# Reshaping a minibinder for a bacterial 5' nucleotidase

The target was a Bacillota protein annotated as 5' nucleotidase, deoxy (pyrimidine), cytosolic type C. The sequence used may represent one domain of it.

Target sequence: MNKIFIDFDCTISDSVKTYCNVYNLLYKEQDGFIKANHSKVNRYDLKDQCNLVEHQEDIFSSGEFFKHLEFMPYAKEVIERLGSKYELAICSIGTLDNISLKAKWIRANLSFINNVILISNIVKSQGIKTDKSIVNMEDSIFIDDHSENLLSSNAKLKICFGKEYEWNKNWTGQRCLDWREVEKLLL

Starting minibinder, 64 residues: MKVSPPDSGLITIIFIVHKSELEKLKKKFKVKFKETLQYKKYDGKDIAVLTLSSDDPDLFLKIK

The site centred on the target strand running from N115 to S120, which paired with the binder's first strand through backbone hydrogen bonds. On one side, a target helix spanning L96 to R107 met that binder strand and the binder's second helix. On the other, target I128 and the stretch from S133 to N136 met the binder's sheet and N-terminal tail.

All structures and outcomes here come from computational prediction, with no affinity ever measured. Each mutant was made from, and compared with, the best design so far, called the parent.

## The tail and the outer strands

The first mutant was K2L/P6N/S8Q. Binder K2 had hydrogen-bonded to the backbone of target S133 and rested against I134, V135, N136 and N154, while binder P6 and S8 only grazed the area around target N115. Predicted binding was essentially unchanged, and the parent was kept. L2 retained only target I134 and N136, and N6 made a backbone hydrogen bond to target N115. Either the lysine's extra contacts mattered little or the new bond offset their loss.

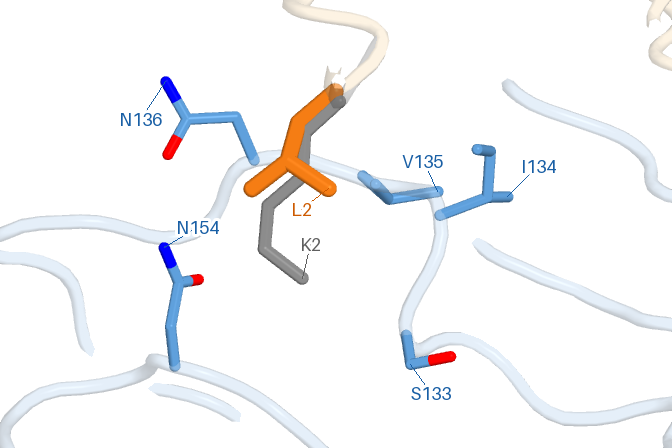
K2L beside target S133 to N136 and N154, with the old side chain in gray, the new one in orange and target residues in blue. These views use one predicted model apiece and draw its polar contacts as dashes; the text follows the consensus of the predictions, so the two can differ.

Y42Q/K45R altered the binder's second and third strands, where Y42 had leaned on target I128 and K45 had brushed Q126 and G127. The mutant ranked better and became the parent. Q42 only skimmed target I128 and K129, and R45 had no lasting partner, so the contacts do not explain the gain.

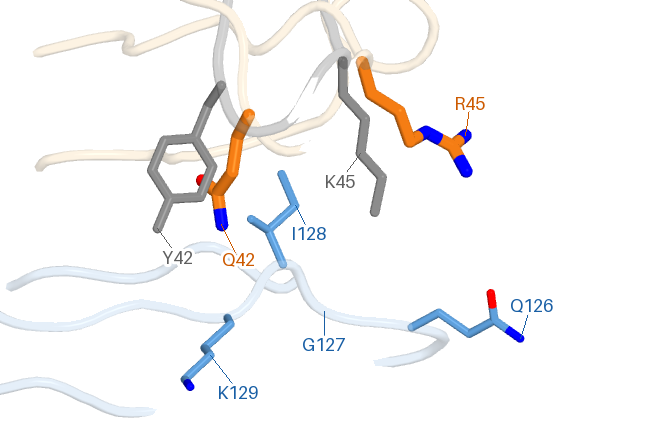
Y42Q and K45R near the target loop from Q126 to K129.

## The central strand and the neighbouring helix

In I11E/H18M, both substitutions fell in the binder's first strand. I11 had lain against target R107, and H18 against I128. The modelled interface deteriorated sharply. E11 formed a salt bridge with target R107, and M18 moved to Q126. An exposed salt bridge often barely repays the cost of shedding water, and it may have been a poor trade for a strand-favoring isoleucine, though M18 could share the blame.

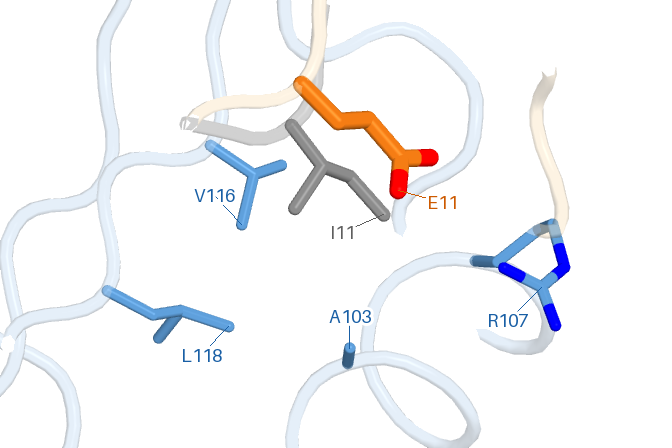
I11E among target A103, R107, V116 and L118.

Next came S4H/I16N/F60M. Binder S4 had hydrogen-bonded to target N136, I16 had lightly touched I119, S120, I128 and I134, and F60 had covered I99, S100 and A103 on the target helix. Predicted binding was much weaker. H4 kept the hydrogen bond and N16 remained peripheral, but M60 lost target A103. Losing the aromatic ring, or placing a polar asparagine in a hydrophobic strand, may have loosened the packing.

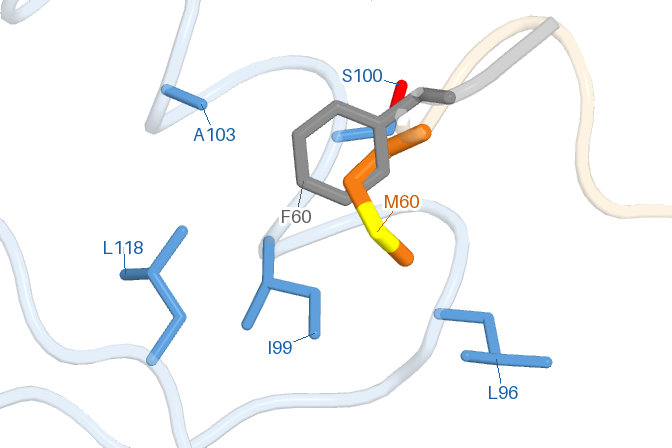
F60M facing target I99, S100 and A103.

S4N/P6V/F60I revisited binder S4 and F60, with the same partners, and replaced P6, whose backbone bonded to target N115 in this parent. It ranked far worse. N4 and I60 kept their predecessors' partners, but V6 lost the backbone bond, and binder P5 and I11 came away from target N115 and R107, respectively. Proline's rigidity may have mattered, and isoleucine may have reached the helix without filling the space as phenylalanine did.

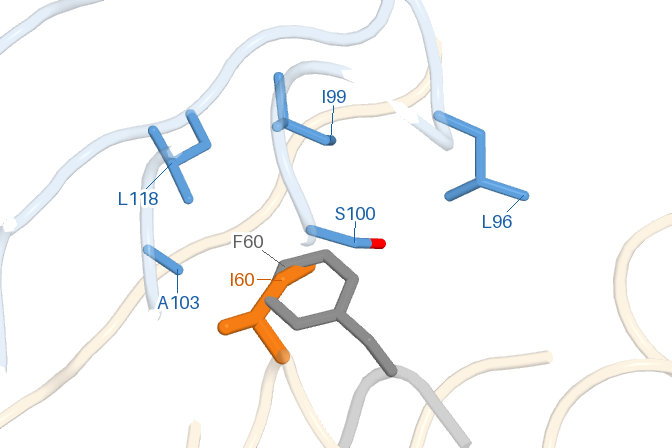
F60I alongside target I99, S100 and A103.

P6L/I14Y/F15Q changed that proline together with the middle of the first strand. Binder I14 had paired with the backbone of target L118 and S120 while touching I119 and I134, and F15 had rested on L96. This mutant was predicted to bind far worse. Y14 kept the pairing but exchanged target I134 for I117, Q15 hydrogen-bonded to S120 in place of covering L96, and L6 lost the bond to N115. Poorer hydrophobic fit is a plausible cause, although no substitution was isolated.

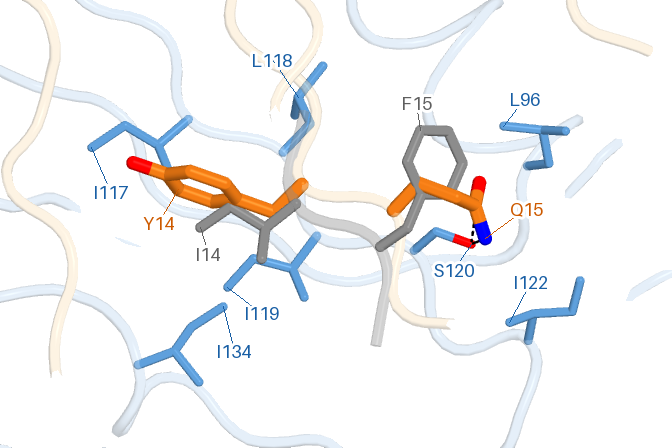
I14Y and F15Q with target L96, I117 to S120, and I134.

L10E/T12A/I13M lay earlier in the same strand. Binder L10 had made backbone bonds to target N114, N115 and V116, T12 had paired with V116 and L118 and touched I117, and I13 had only just reached I99 and L118. The modelled interface improved, and all three substitutions were carried forward. M13 settled against target I99 and A12 preserved the pairing, while E10 kept only glancing contacts. Methionine's longer, flexible side chain may have bridged the gap to the helix, but the gain belonged to the set.

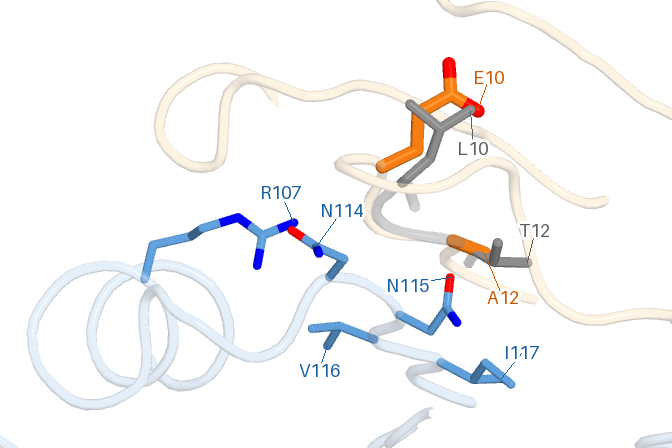
L10E and T12A near target R107 and N114 to I117.

I11L/I14R/F15M was built on this new parent, in which binder I11 touched target A103, R107 and V116, I14 touched I119, and F15 touched L96 and S120. Predicted binding became far weaker. The binder slipped along the target strand, with R14 pairing with V116 and L118, two residues from the former partners. L11 moved to target N114, and M15 to L118. Since backbone bonds can form in several alignments, the original side chains probably helped select the register.

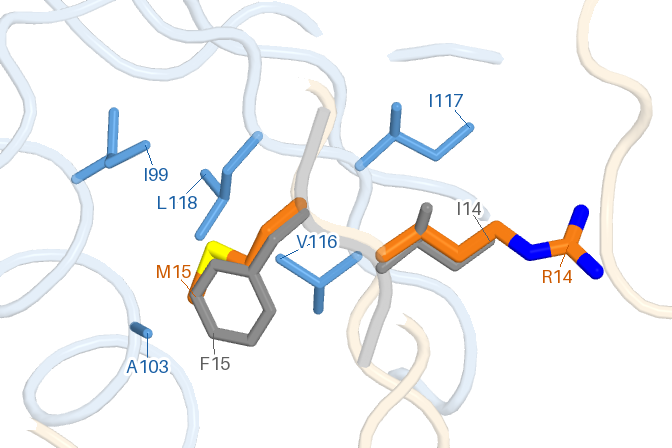
I14R and F15M near target V116 to L118, with the old binder laid onto the new pose.

## The strand's side chains and both ends of the binder

K2R/I14V replaced the binder lysine lying along target S133 to N136 and N154, and the isoleucine resting on I119. The mutant ranked worse. Both new residues kept the same partners, so the contacts offer no clear explanation. Valine is one carbon shorter than isoleucine and may have fitted less snugly.

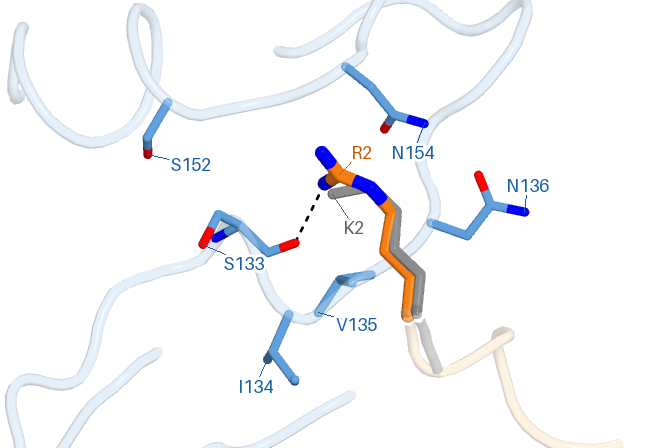
K2R next to target S133 to N136, S152 and N154.

F15H/I63W changed two binder residues that shared target L96, with F15 also touching S120. The modelled interface deteriorated. H15 hydrogen-bonded to target S120 but left L96, whereas W63 stayed on L96 and added a hydrogen bond to S100. As with glutamine earlier, a polar bond from position 15 seemed a poor replacement for phenylalanine's nonpolar surface.

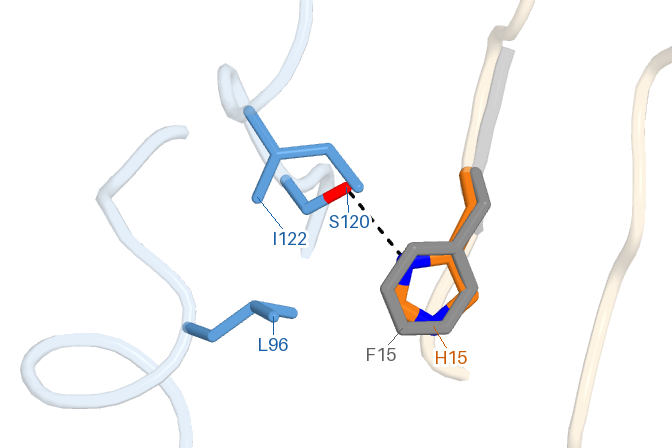
F15H among target L96, S120 and I122.

K2R/L37T/K64R combined the same tail substitution, beside target S133 to N136, with changes at two binder residues that had no persistent target contact. It ranked about level with the parent and was not kept. R2 again matched the lysine's contacts, T37 stayed out of the interface, and R64 gained a salt bridge to target D97 and contact with S100 and L101. Those additions brought no net benefit. The apparent tolerance of R2 also pointed to I14V as the likelier liability in K2R/I14V.

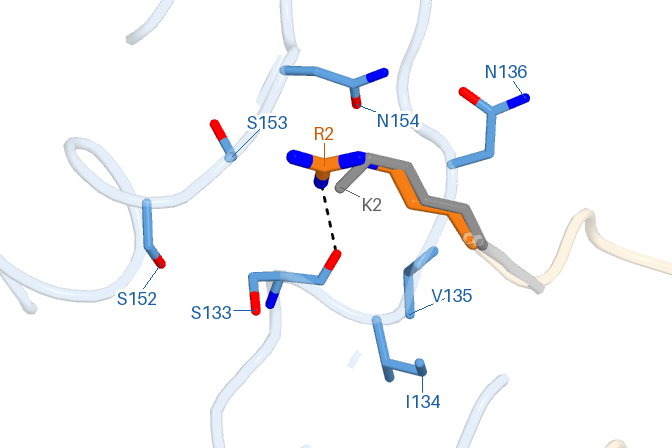
K2R with target S133 to N136 and S152 to N154.

In D7S/S8D/I14T, binder D7 and S8 had hovered at the edge of target N114 and N115, while I14 sat against I119. Predicted binding was weaker. S7 stayed marginal, and D8 gained contact with target N114 and a hydrogen bond to N115. T14 kept the backbone pairing but lost target I119, suggesting that a branched shape was insufficient without isoleucine's hydrophobic bulk.

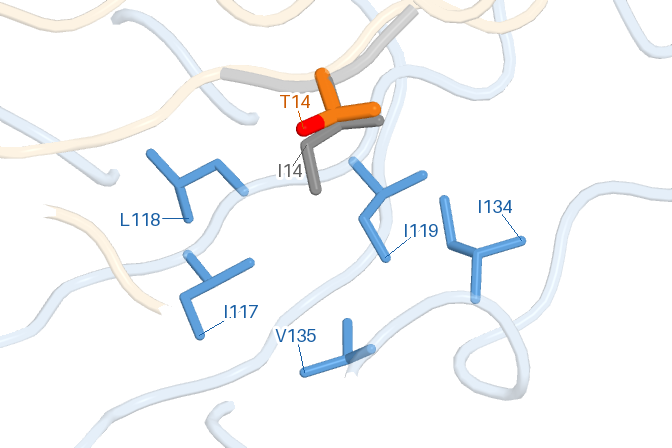
I14T near target I117 to I119, I134 and V135.

## The paired strands and the binder's second helix

E10W/H18I/L61T spanned the interface. Binder E10 had loosely approached target R107 and N114 to V116, H18 had touched Q126 and I128 with a backbone bond to Q126, and L61 had lain on S100 and L101. The mutant ranked far worse. W10 gained backbone pairing with target N114 and V116, but I18 lost Q126 and T61 moved to K104. The small, polar threonine may have weakened the contact between helices, though the other substitutions could also have hurt.

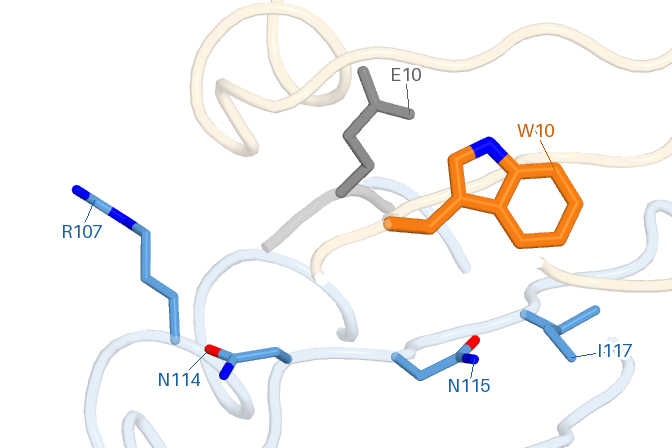
E10W beside target R107, N114, N115 and I117.

G9N/I14V/F60Y followed. The backbone of binder G9 had bonded to target R107 and N114, that of F60 had bonded to S100, and I14 had its usual seat on I119. The combination was expected to hurt binding. N9 bonded to target R107 but lost N114, V14 kept its partners, and Y60 added contact with S100. Valine was again a suspect, as was the loss of glycine's backbone freedom at the entrance to the strand.

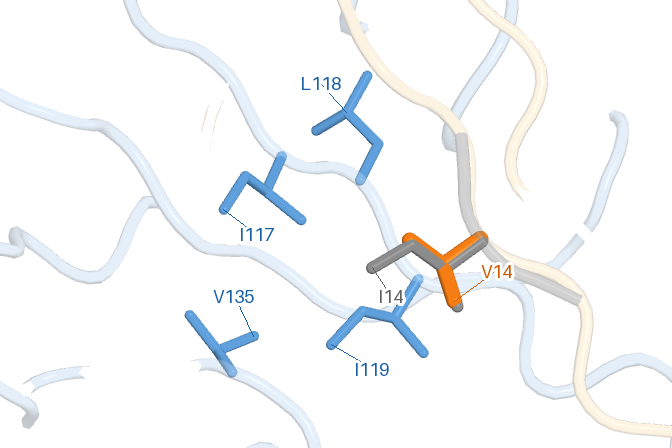
I14V with target I117 to I119 and V135.

M13W/I14W/I63L replaced binder residues that touched target I99, I119 and L96, respectively. The modelled interface deteriorated greatly. The binder shifted, with W14 pairing with target V116 and L118, W13 lying against A103, I106, R107 and V116, and L63 losing steady contact. Two adjacent tryptophans were probably too bulky for the original alignment.

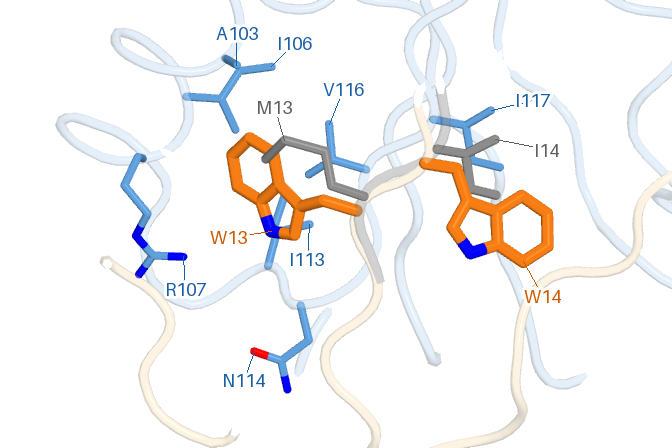
M13W and I14W near target A103, I106, R107, V116 and I117, with the old binder laid onto the new pose.

In I14Y/F60H/L61F, the outgoing binder residues were I14 on target I119, F60 with its backbone bond to S100, and L61 on S100 and L101. The mutant was predicted to bind much worse. Y14 slipped to pair with target V116 and L118, while F61 met R107 and H60 scarcely reached it. Tyrosine 14 had held the register in an earlier mutant, so the helix substitutions probably contributed to this shift.

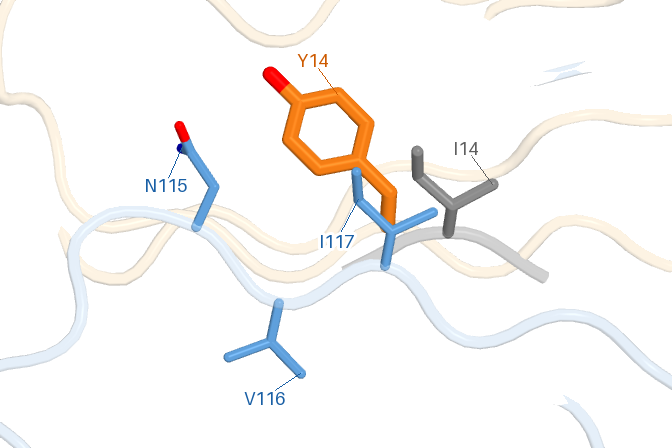
I14Y near target N115 to I117, with the old binder laid onto the new pose.

## The first strand and the loop leading into it

A12T/M13I restored two starting residues while retaining E10. Binder A12 had paired with target V116 and L118, and M13 had contacted I99. The reversion ranked worse. T12 kept the pairing and I13 touched both target I99 and L118, but binder G9 lost its backbone bond to N114. The A12/M13 pair therefore appeared useful, perhaps through how it seated the strand, since isoleucine could also reach I99.

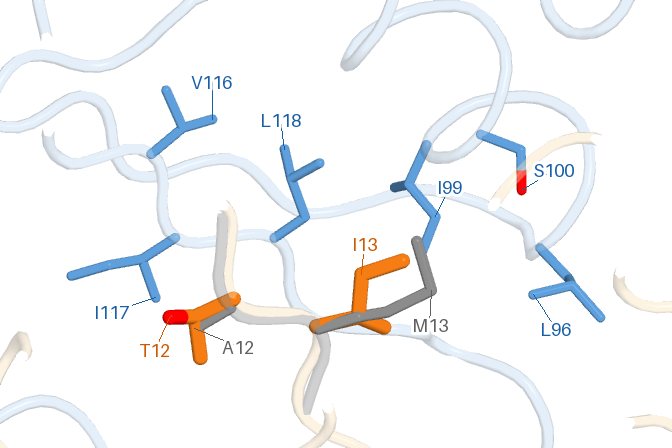
A12T and M13I among target I99, S100 and V116 to L118.

P5L/H18P/K28R changed binder P5, which touched target F5, along with H18 on target Q126 and I128, and first-helix K28 on target I122. Predicted binding was stronger, and the mutant became the parent. L5 spread across target K3, F5, N115 and I117. P18 kept only target I128 and R28 made just fleeting contacts, while binder Q42 gained hydrogen bonds to the backbone of target G127 and K129. Leucine's broader coverage is a likely contributor, but it was never separated from the other substitutions.

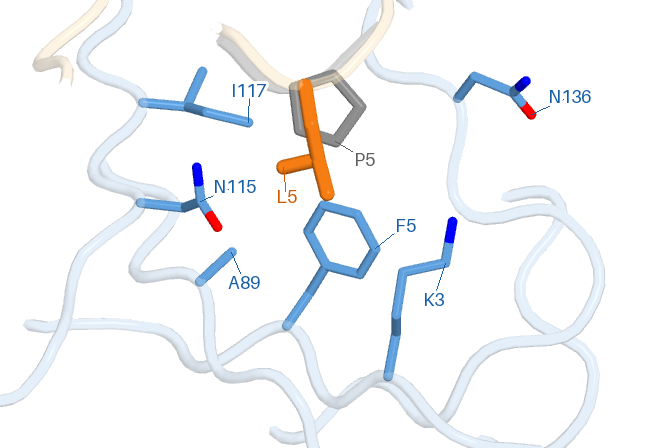
P5L among target K3, F5, N115 and I117.

## The whole interface

That mutant was the best design overall, carrying P5L/L10E/T12A/I13M/H18P/K28R/Y42Q/K45R. It ranked far better than the start, and its interface was predicted with confidence.

Final sequence: MKVSLPDSGEIAMIFIVPKSELEKLKKRFKVKFKETLQYKKQDGRDIAVLTLSSDDPDLFLKIK

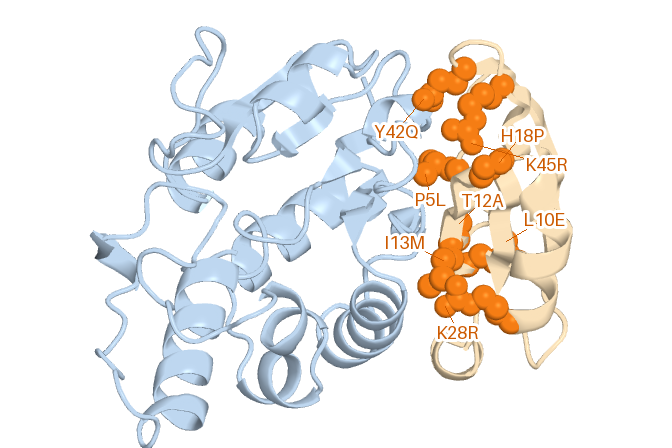
The final complex, with the target in pale blue, the binder in pale orange and side chains that differ from the start as orange spheres.

The predictions favor a binder that pairs its backbone at positions 12 and 14 with target V116, L118 and S120, and supports that alignment with well-sized hydrophobic side chains. Isoleucine is preferred at binder position 14, against target I117 and I119: every mutant that made it smaller, polar, charged or aromatic ranked worse, though always alongside other substitutions. Around it, the predictions favor binder I11 against target A103, R107 and V116, a small A12 with a flexible M13 toward I99, and an aromatic, nonpolar F15 over L96.

On the flanks, the favored design keeps hydrophobic F60 and L61 by the target helix and pairs the backbone of binder V3 with target I134 and N136. Hydrophobic L5 over target F5 and I117, and polar Q42 by the G127 to K129 loop, each arrived in a favored combination, while binder position 2 appears tolerant. The predictions argue against crowding the central strand with bulky rings or trading its hydrophobic packing for a new hydrogen bond or salt bridge.